# Fitting a helical minibinder to RimM

A protein surface that mixes greasy side chains with charged ones poses a chemical problem: a partner has to shield the first kind from water without leaving the second buried and unpaired. The ribosome maturation factor RimM presents such a surface across its strands and loops.

Target sequence: MTQEETFYIGYITKTKGLKGEVQLFFEYDEPGLLDLDVVFAAINGKMVPFFVSSYKLQNNNTGNFYFDDIDHIDKAQPLVKKKIYLPLTKMPDRSDEDFHYNDLKGFMVSDENKGELGEIIEVNEYPQQFVATVLYKGTEIMFPLNEDMIVEIDEEEETLLVDLPEGLLDIYLSN

Starting binder, 66 residues: SRRERRRRRLQLLVYGRLYELFAKEGWSEEELVAELERIAREEDVDYEAAYEFIRKMVERARRRQQ

In silico complex, binder last:
Amino acid sequence: MTQEETFYIGYITKTKGLKGEVQLFFEYDEPGLLDLDVVFAAINGKMVPFFVSSYKLQNNNTGNFYFDDIDHIDKAQPLVKKKIYLPLTKMPDRSDEDFHYNDLKGFMVSDENKGELGEIIEVNEYPQQFVATVLYKGTEIMFPLNEDMIVEIDEEEETLLVDLPEGLLDIYLSN
Amino acid sequence: SRRERRRRRLQLLVYGRLYELFAKEGWSEEELVAELERIAREEDVDYEAAYEFIRKMVERARRRQQ
């Protein structure tokens, strides 16, 4: 069993009230995807499990938590400043999340006929369509992101192969 | 230290494996303990902490089924 990656989600900032509630500040970017049934704190060189009895996520990248057996501020206070982790098997599979064309920002685009066009610098959402913008030889070229235009998406290499209508590129590349 | 970070990562992987077997594959407490013993023969895991994790995980699931 060998794994090099850690799965850190945030840290306890403070106690709340007298009944053992704590605030966790999330440094993981989508706390709502996390399975928070049990979390782990690094204490004295060990990963100590804390089972979550209840929690409520807030809009400010925090959540308020009660843990099993942590029912008074005296028991909660030692958790302040502790880093909180989840097991690697609980890491959300981001490839199974809703794929959004917004995720293509930064991808290198090539056209089947014109070759390399450049990196996507912007993706804009409009009713019922997404539009990508690339900067090609000083000219902003905009094209729709849809199944008719897209030939291949390679998420690992961050590349996008398209087959744009011939007239579309000619409008932007007018000589 | 690097040794402490490596040991903590290993322990977290063990917790994750045991949780997955319990939550997703429906393993019994007895099966989970056997898996922990198998891992402990070759890896420097905190056996007692992982055993207690199994017990608490199973007990908690039983309480939620009342």
């Amino acid at each position: 069993m060998t794994q090099e990656e850690t799965f850190y989600i945030g840290y306890i900032t403070k106690t709340k009230g007298l009944k053992g509630e704590v605030q966790l500040f999330f440094e993981y970017d989508e706390p709502g995807l996390l399975d928070l049934d049990v979390v782990f704190a690094a204490i004295n060189g060990k990963m100590v499990p804390f089972f979550v009895s209840s929690y409520k996520l807030q809009n400010n990248n925090t959540g308020n938590f009660y843990f099993d057996d942590i029912d008074h501020i005296d028991k909660a206070q030692p958790l302040v400043k502790k880093k909180i982790y989840l097991p690697l098997t609980k890491m959300p599979d981001r490839s199974d999340e809703d794929f959004h064309y917004n995720d293509l920002k930064g991808f290198m685009v090539s056209d089947e006929n014109k070759g390399e066009l450049g990196e996507i610098i912007e993706v804009n959402e409009y009713p019922q369509q997404f539009v990508a913008t690339v900067l090609y030889k000083g000219t902003e070229i905009m094209f729709p992101l849809n199944e008719d235009m897209i030939v291949e998406i390679d998420e690992e290499e961050e590349t996008l192969l398209v087959d744009l209508p011939e007239g579309l590129l000619d409008i932007y590349l007018s000589n | 230290s690097r040794r402490e970070r490596r040991r903590r990562r290993l322990q977290l992987l063990v917790y994750g494996r045991l949780y997955e077997l319990f939550a997703k594959e429906g393993w019994s407490e007895e099966e989970l303990v056997a898996e922990l013993e198998r891992i402990a023969r070759e890896e420097d895991v905190d056996y007692e902490a992982a055993y207690e994790f199994i017990r608490k995980m199973v007990e908690r699931a039983r309480r939620r089924q009342q």

Every structure and change in binding here is computed rather than measured, reflecting a model's assessment of each variant's interface. Each step makes one swap in the binder and compares it with the reference, the best design so far, which is initially the starting binder.

## Step 1: Y19F

If we introduce Y19F, we see looser predicted binding. The swap removes the hydroxyl from Tyr19, in the binder's first helix, and keeps the aromatic ring. Neither the starting binder nor the variant is placed reliably on RimM, so we cannot blame a particular lost hydrogen bond. Tyr19 stays.

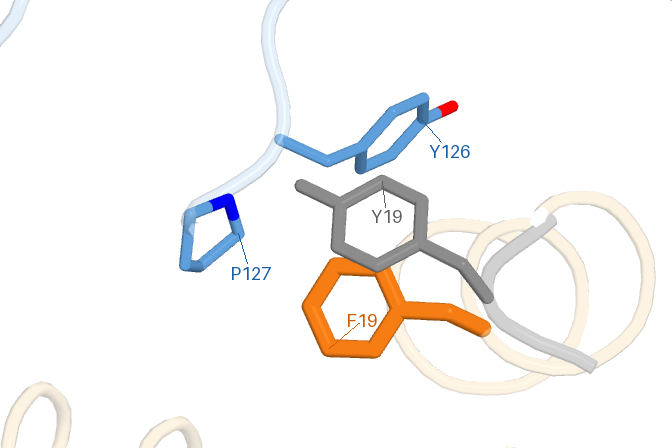
Y19F near target Tyr126 and Pro127, with the old binder laid onto the new pose; the old side chain is gray, the new one orange and target residues blue. Dashes in these pictures mark polar contacts in a single prediction; a bond that most other predictions lack is treated as absent in the text.

## Step 2: K56R

Note that K56R weakens predicted affinity for the target. In the binder's third helix, arginine keeps the positive charge of Lys56 but spreads it over a broad, flat guanidinium group. Both placements are uncertain, so contacts offer no explanation, and the reference is unchanged.

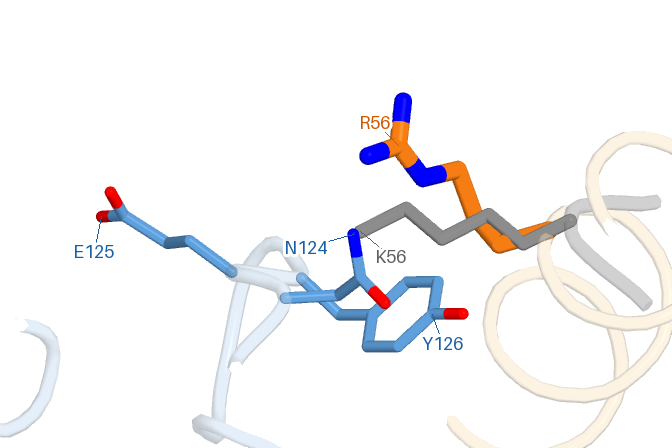
K56R near target Asn124, Glu125 and Tyr126, with the old binder laid onto the new pose.

## Step 3: R64Y

Should R64Y be adopted, the target is expected to be held more weakly. Binder Arg64, near the end of the third helix, trades a flexible, charged side chain for a neutral ring. The charge may matter, but neither version has a dependable binding geometry in which to check. We keep Arg64.

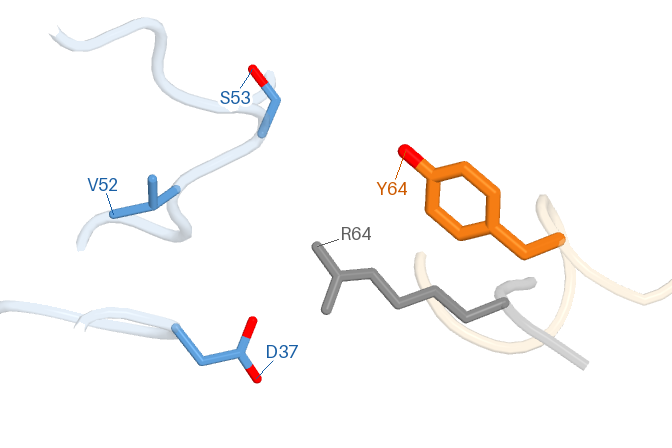
R64Y with target Asp37, Val52 and Ser53.

## Step 4: Y19H

Grafting Y19H onto the reference loosens its modelled grip. Histidine puts a smaller, more polar ring at binder position 19, and the docking remains unresolved. Since phenylalanine also does worse, tyrosine's combination of reach and hydroxyl may be useful, and it is retained.

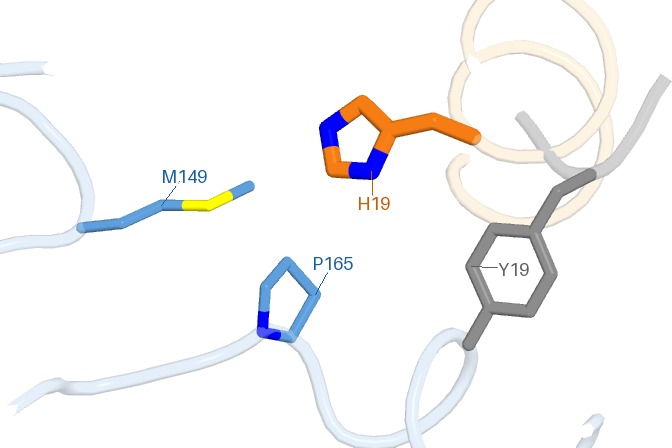
Y19H near target Met149 and Pro165, with the old binder laid onto the new pose.

## Step 5: R60Q

Were the binder to take on R60Q, the predicted result would be a loss of binding. Glutamine can still form hydrogen bonds from this third-helix position, but it is shorter and uncharged. With neither design firmly located on the target, we cannot tell which difference counts. Arg60 stays.

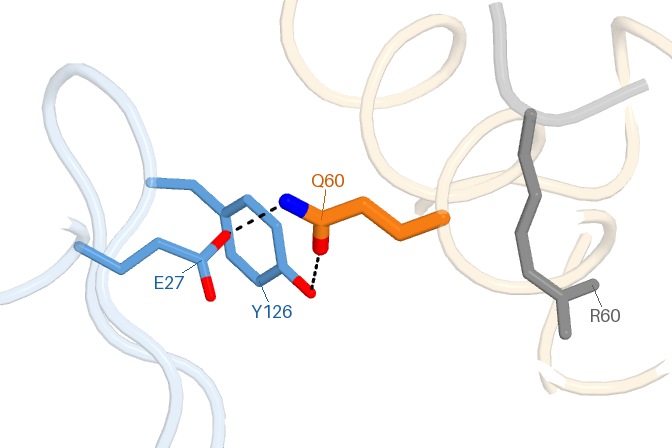
R60Q near target Glu27 and Tyr126, with the old binder laid onto the new pose.

## Step 6: L10V

If we introduce L10V, computed binding becomes looser. There are no trustworthy contacts to compare for binder Leu10 or its replacement. Valine is smaller and generally less suited to helices, so the cost could lie within the first helix itself. The starting binder remains the reference.

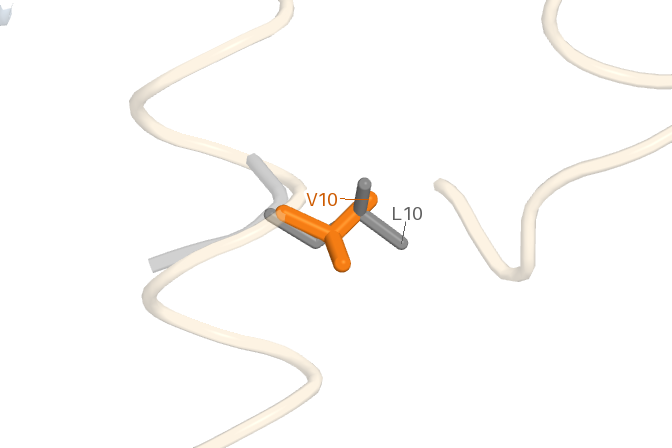
L10V, with the old binder laid onto the new pose and no target residue close enough to draw.

## Step 7: R8M

Note that R8M greatly improves predicted affinity. With Arg8 in its first helix, the binder has no settled position on RimM. With Met8 it docks convincingly, and the new side chain rests against target Gly45 and Lys46.

Glycine has no side chain, which leaves its backbone open to a flexible, nonpolar neighbor such as methionine. Arginine in the same place would bring a positive charge close to target Lys46 and would be costly to pull out of water. The swap plausibly relieves both problems. The R8M variant becomes the reference.

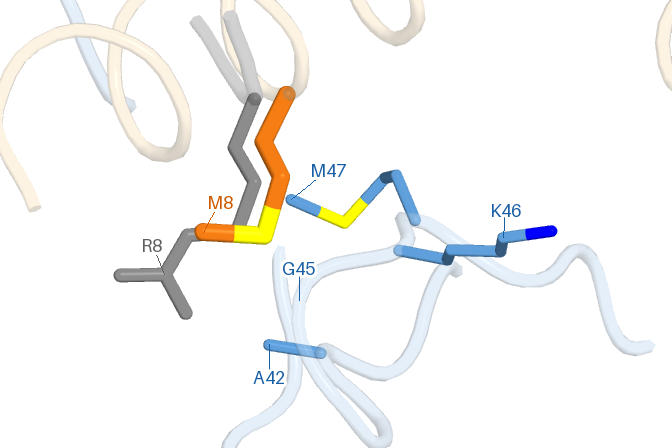
R8M with target Ala42, Gly45, Lys46 and Met47.

## Step 8: K56R

Should K56R be adopted with Met8 in place, the target is predicted to be held far more weakly. Binder Lys56 only grazes target Phe51 in the reference, yet with arginine the whole binder loses its well-defined placement. So marginal a contact does not explain so large a drop. The swap is set aside.

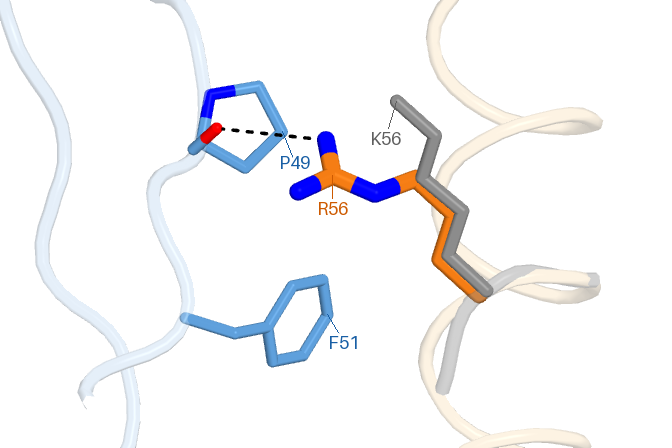
K56R with target Pro49 and Phe51.

## Step 9: E4Y

Grafting E4Y onto the reference sharply loosens its computed grip. Binder Glu4, early in the first helix, lies against target Gly45, whereas the tyrosine variant cannot be positioned with confidence. A bulky ring may fit poorly beside this loop. Glutamate's negative charge may also steady the arginine-rich start of the helix. Glu4 stays.

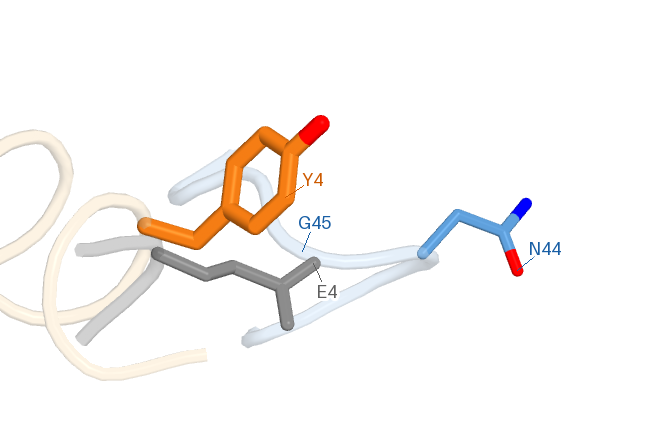
E4Y near target Asn44 and Gly45, with the variant laid onto the earlier design's pose.

## Step 10: R63P

Were the binder to take on R63P, the result would be a large predicted loss of binding. Binder Arg63 forms a salt bridge with target Asp68, and after the swap no reliable complex remains. Proline removes the charge and also lacks the backbone amide hydrogen that helps hold a helix together. Either could be responsible, and we keep Arg63.

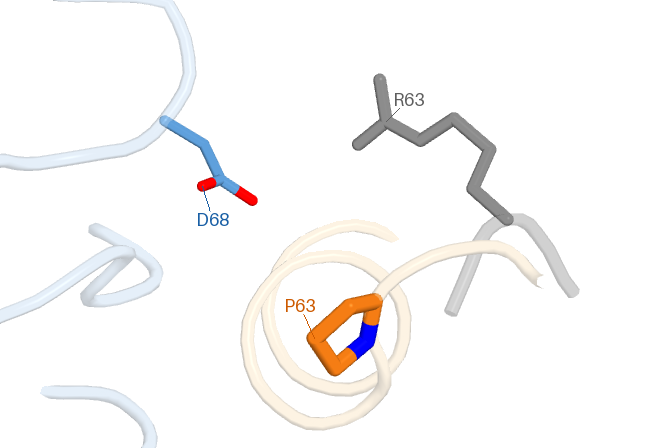
R63P near target Asp68, with the variant laid onto the earlier design's pose.

## Step 11: F53L

If we introduce F53L, we see much looser modelled binding. From the third helix, binder Phe53 nestles against target Phe40, Pro49 and Phe51, a nonpolar patch on the strands. With leucine, the docking becomes uncertain. Leucine is also hydrophobic, which suggests that this patch needs the size and flat face of the ring. Phe53 is retained.

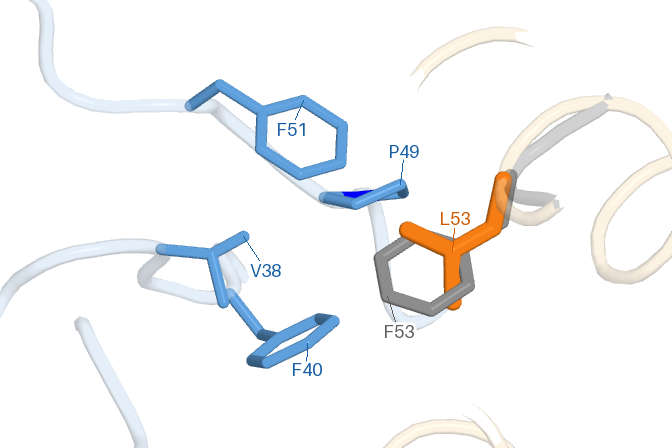
F53L near target Val38, Phe40, Pro49 and Phe51, with the variant laid onto the earlier design's pose.

## Step 12: E20D

Note that E20D improves predicted affinity. Binder Glu20, in the first helix, simply leans on target Thr89. Asp20, shorter by one methylene, forms a hydrogen bond to Thr89 and a salt bridge with target Lys90.

The charge is the same, so the gain probably comes from where the carboxylate sits. Binder Lys24 also ends up near target Lys90, but any repulsion between them appears to be outweighed. The reference is now R8M+E20D.

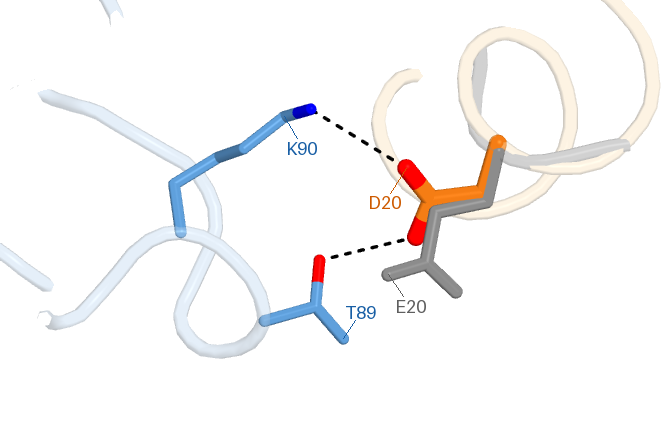
E20D with target Thr89 and Lys90.

## Step 13: E4R

Should E4R be adopted, the target is expected to be held much more weakly. The contact between binder Glu4 and target Gly45 gives way to an ill-defined complex. Reversing the charge crowds another arginine into an already positive stretch of helix. Tyrosine and arginine both add bulk and remove the acid, so either change could underlie both losses. Glu4 stays.

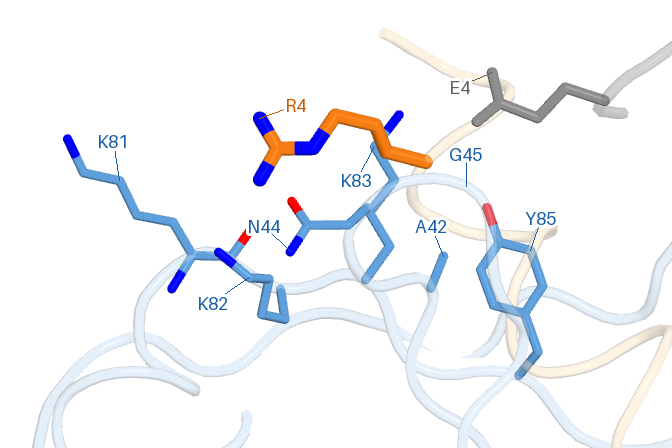
E4R near target residues including Asn44, Gly45, Lys81, Lys82 and Lys83, with the variant laid onto the earlier design's pose.

## Step 14: L12V

Grafting L12V onto the reference greatly loosens its predicted grip. Binder Leu12 reaches from the first helix into a cluster of target Thr6, Phe40, Met47, Leu86 and Pro87. The valine variant finds no convincing fit. Being shorter and branched next to the backbone, valine probably leaves this space underfilled and may weaken the helix too. We keep Leu12.

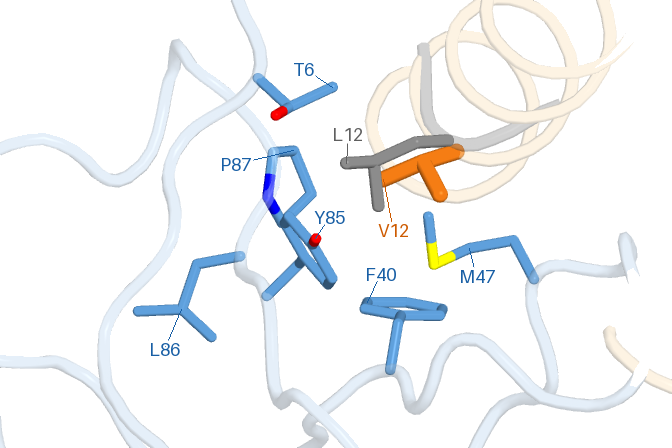
L12V near target Thr6, Phe40, Met47, Tyr85, Leu86 and Pro87, with the variant laid onto the earlier design's pose.

## Step 15: K56R

Were the binder to take on K56R now, the result would be an improvement in computed binding. Where binder Lys56 just brushes target Phe51, Arg56 makes fuller contact, plausibly because its longer, flat-ended side chain suits an aromatic surface.

That chemistry cannot be the whole explanation, since the same swap loses in steps 2 and 8. Only E20D separates this background from that of step 8, and the contacts do not show why a change on another helix reverses the effect. The reference becomes R8M+E20D+K56R.

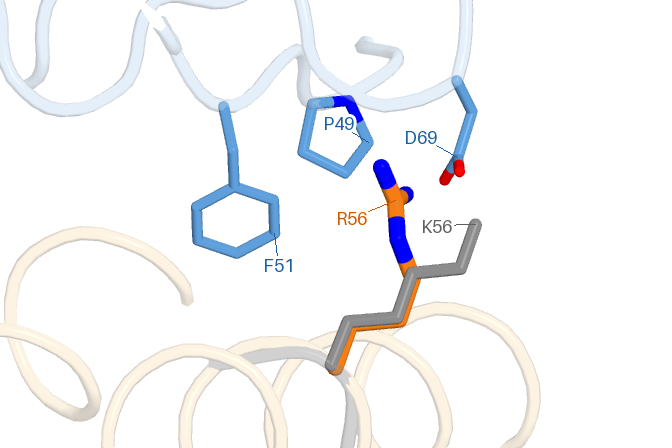
K56R with target Pro49, Phe51 and Asp69.

## Step 16: L10I

If we introduce L10I, predicted binding holds about steady. Neither leucine nor isoleucine at binder position 10 makes a consistent contact with RimM. Isoleucine branches like valine but keeps leucine's size, so branching alone is unlikely to explain step 6, although the backgrounds differ. With no clear gain, Leu10 stays.

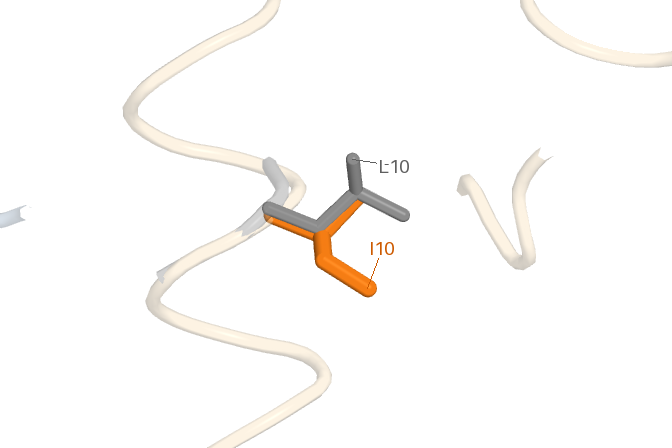
L10I, with no target residue close enough to draw.

## Step 17: Y15A

Note that Y15A severely weakens modelled affinity. Binder Tyr15, in the first helix, lies against target Phe40, Met47 and Pro49. Cutting it back to a methyl group leaves the binder without a dependable position, most likely because alanine cannot cover that nonpolar surface. Tyr15 is retained.

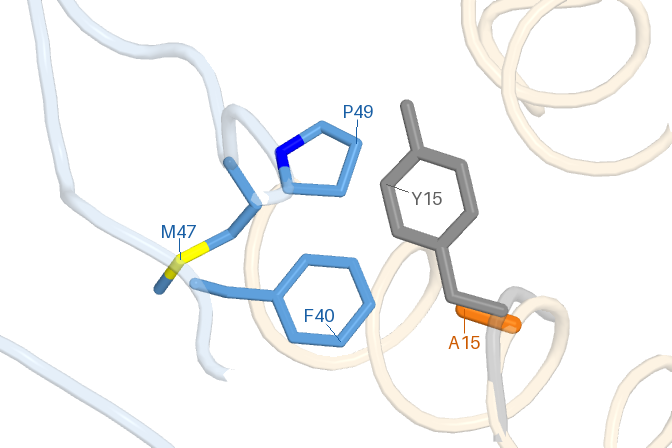
Y15A with target Phe40, Met47 and Pro49.

## The resulting design

The best design overall is R8M+E20D+K56R. It is predicted to bind far better than the start, through a confidently modelled interface.

Final sequence: SRRERRRMRLQLLVYGRLYDLFAKEGWSEEELVAELERIAREEDVDYEAAYEFIRRMVERARRRQQ

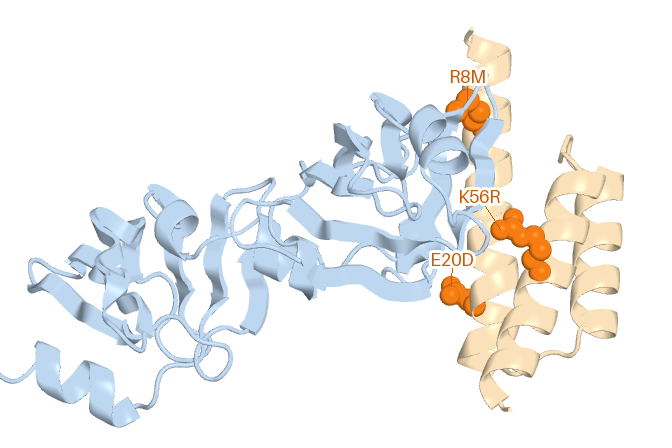
The whole final complex, with the target pale blue, the binder pale orange and the side chains that differ from the start as orange spheres.

## What RimM wants from a binder

The predictions favor large nonpolar side chains over the target's strands. Binder Leu12, Tyr15 and Phe53 converge on target Phe40, while binder Met57 and Arg56 join Phe53 against target Phe51. Beside target Gly45, the preference is for neutral, flexible methionine at binder position 8 and glutamate at position 4.

Around this core, the predictions favor polar groups with suitable charge and reach. Binder Asp20 engages target Thr89 and Lys90, binder Tyr19 hydrogen-bonds to target Asp37, and binder Arg9 hydrogen-bonds to the backbone of the target's own Glu4. The acidic loops are met by arginines: binder Arg60 forms salt bridges with target Asp37 and Asp68, and binder Arg64 with Asp37.

On the binder, the predictions argue against shrinking the core residues, placing arginine at position 8, putting tyrosine or arginine at position 4, or introducing proline at position 63. Arginine at position 56 is favored only in the background containing both Met8 and Asp20, so even a conservative swap has to be judged in the design that will carry it.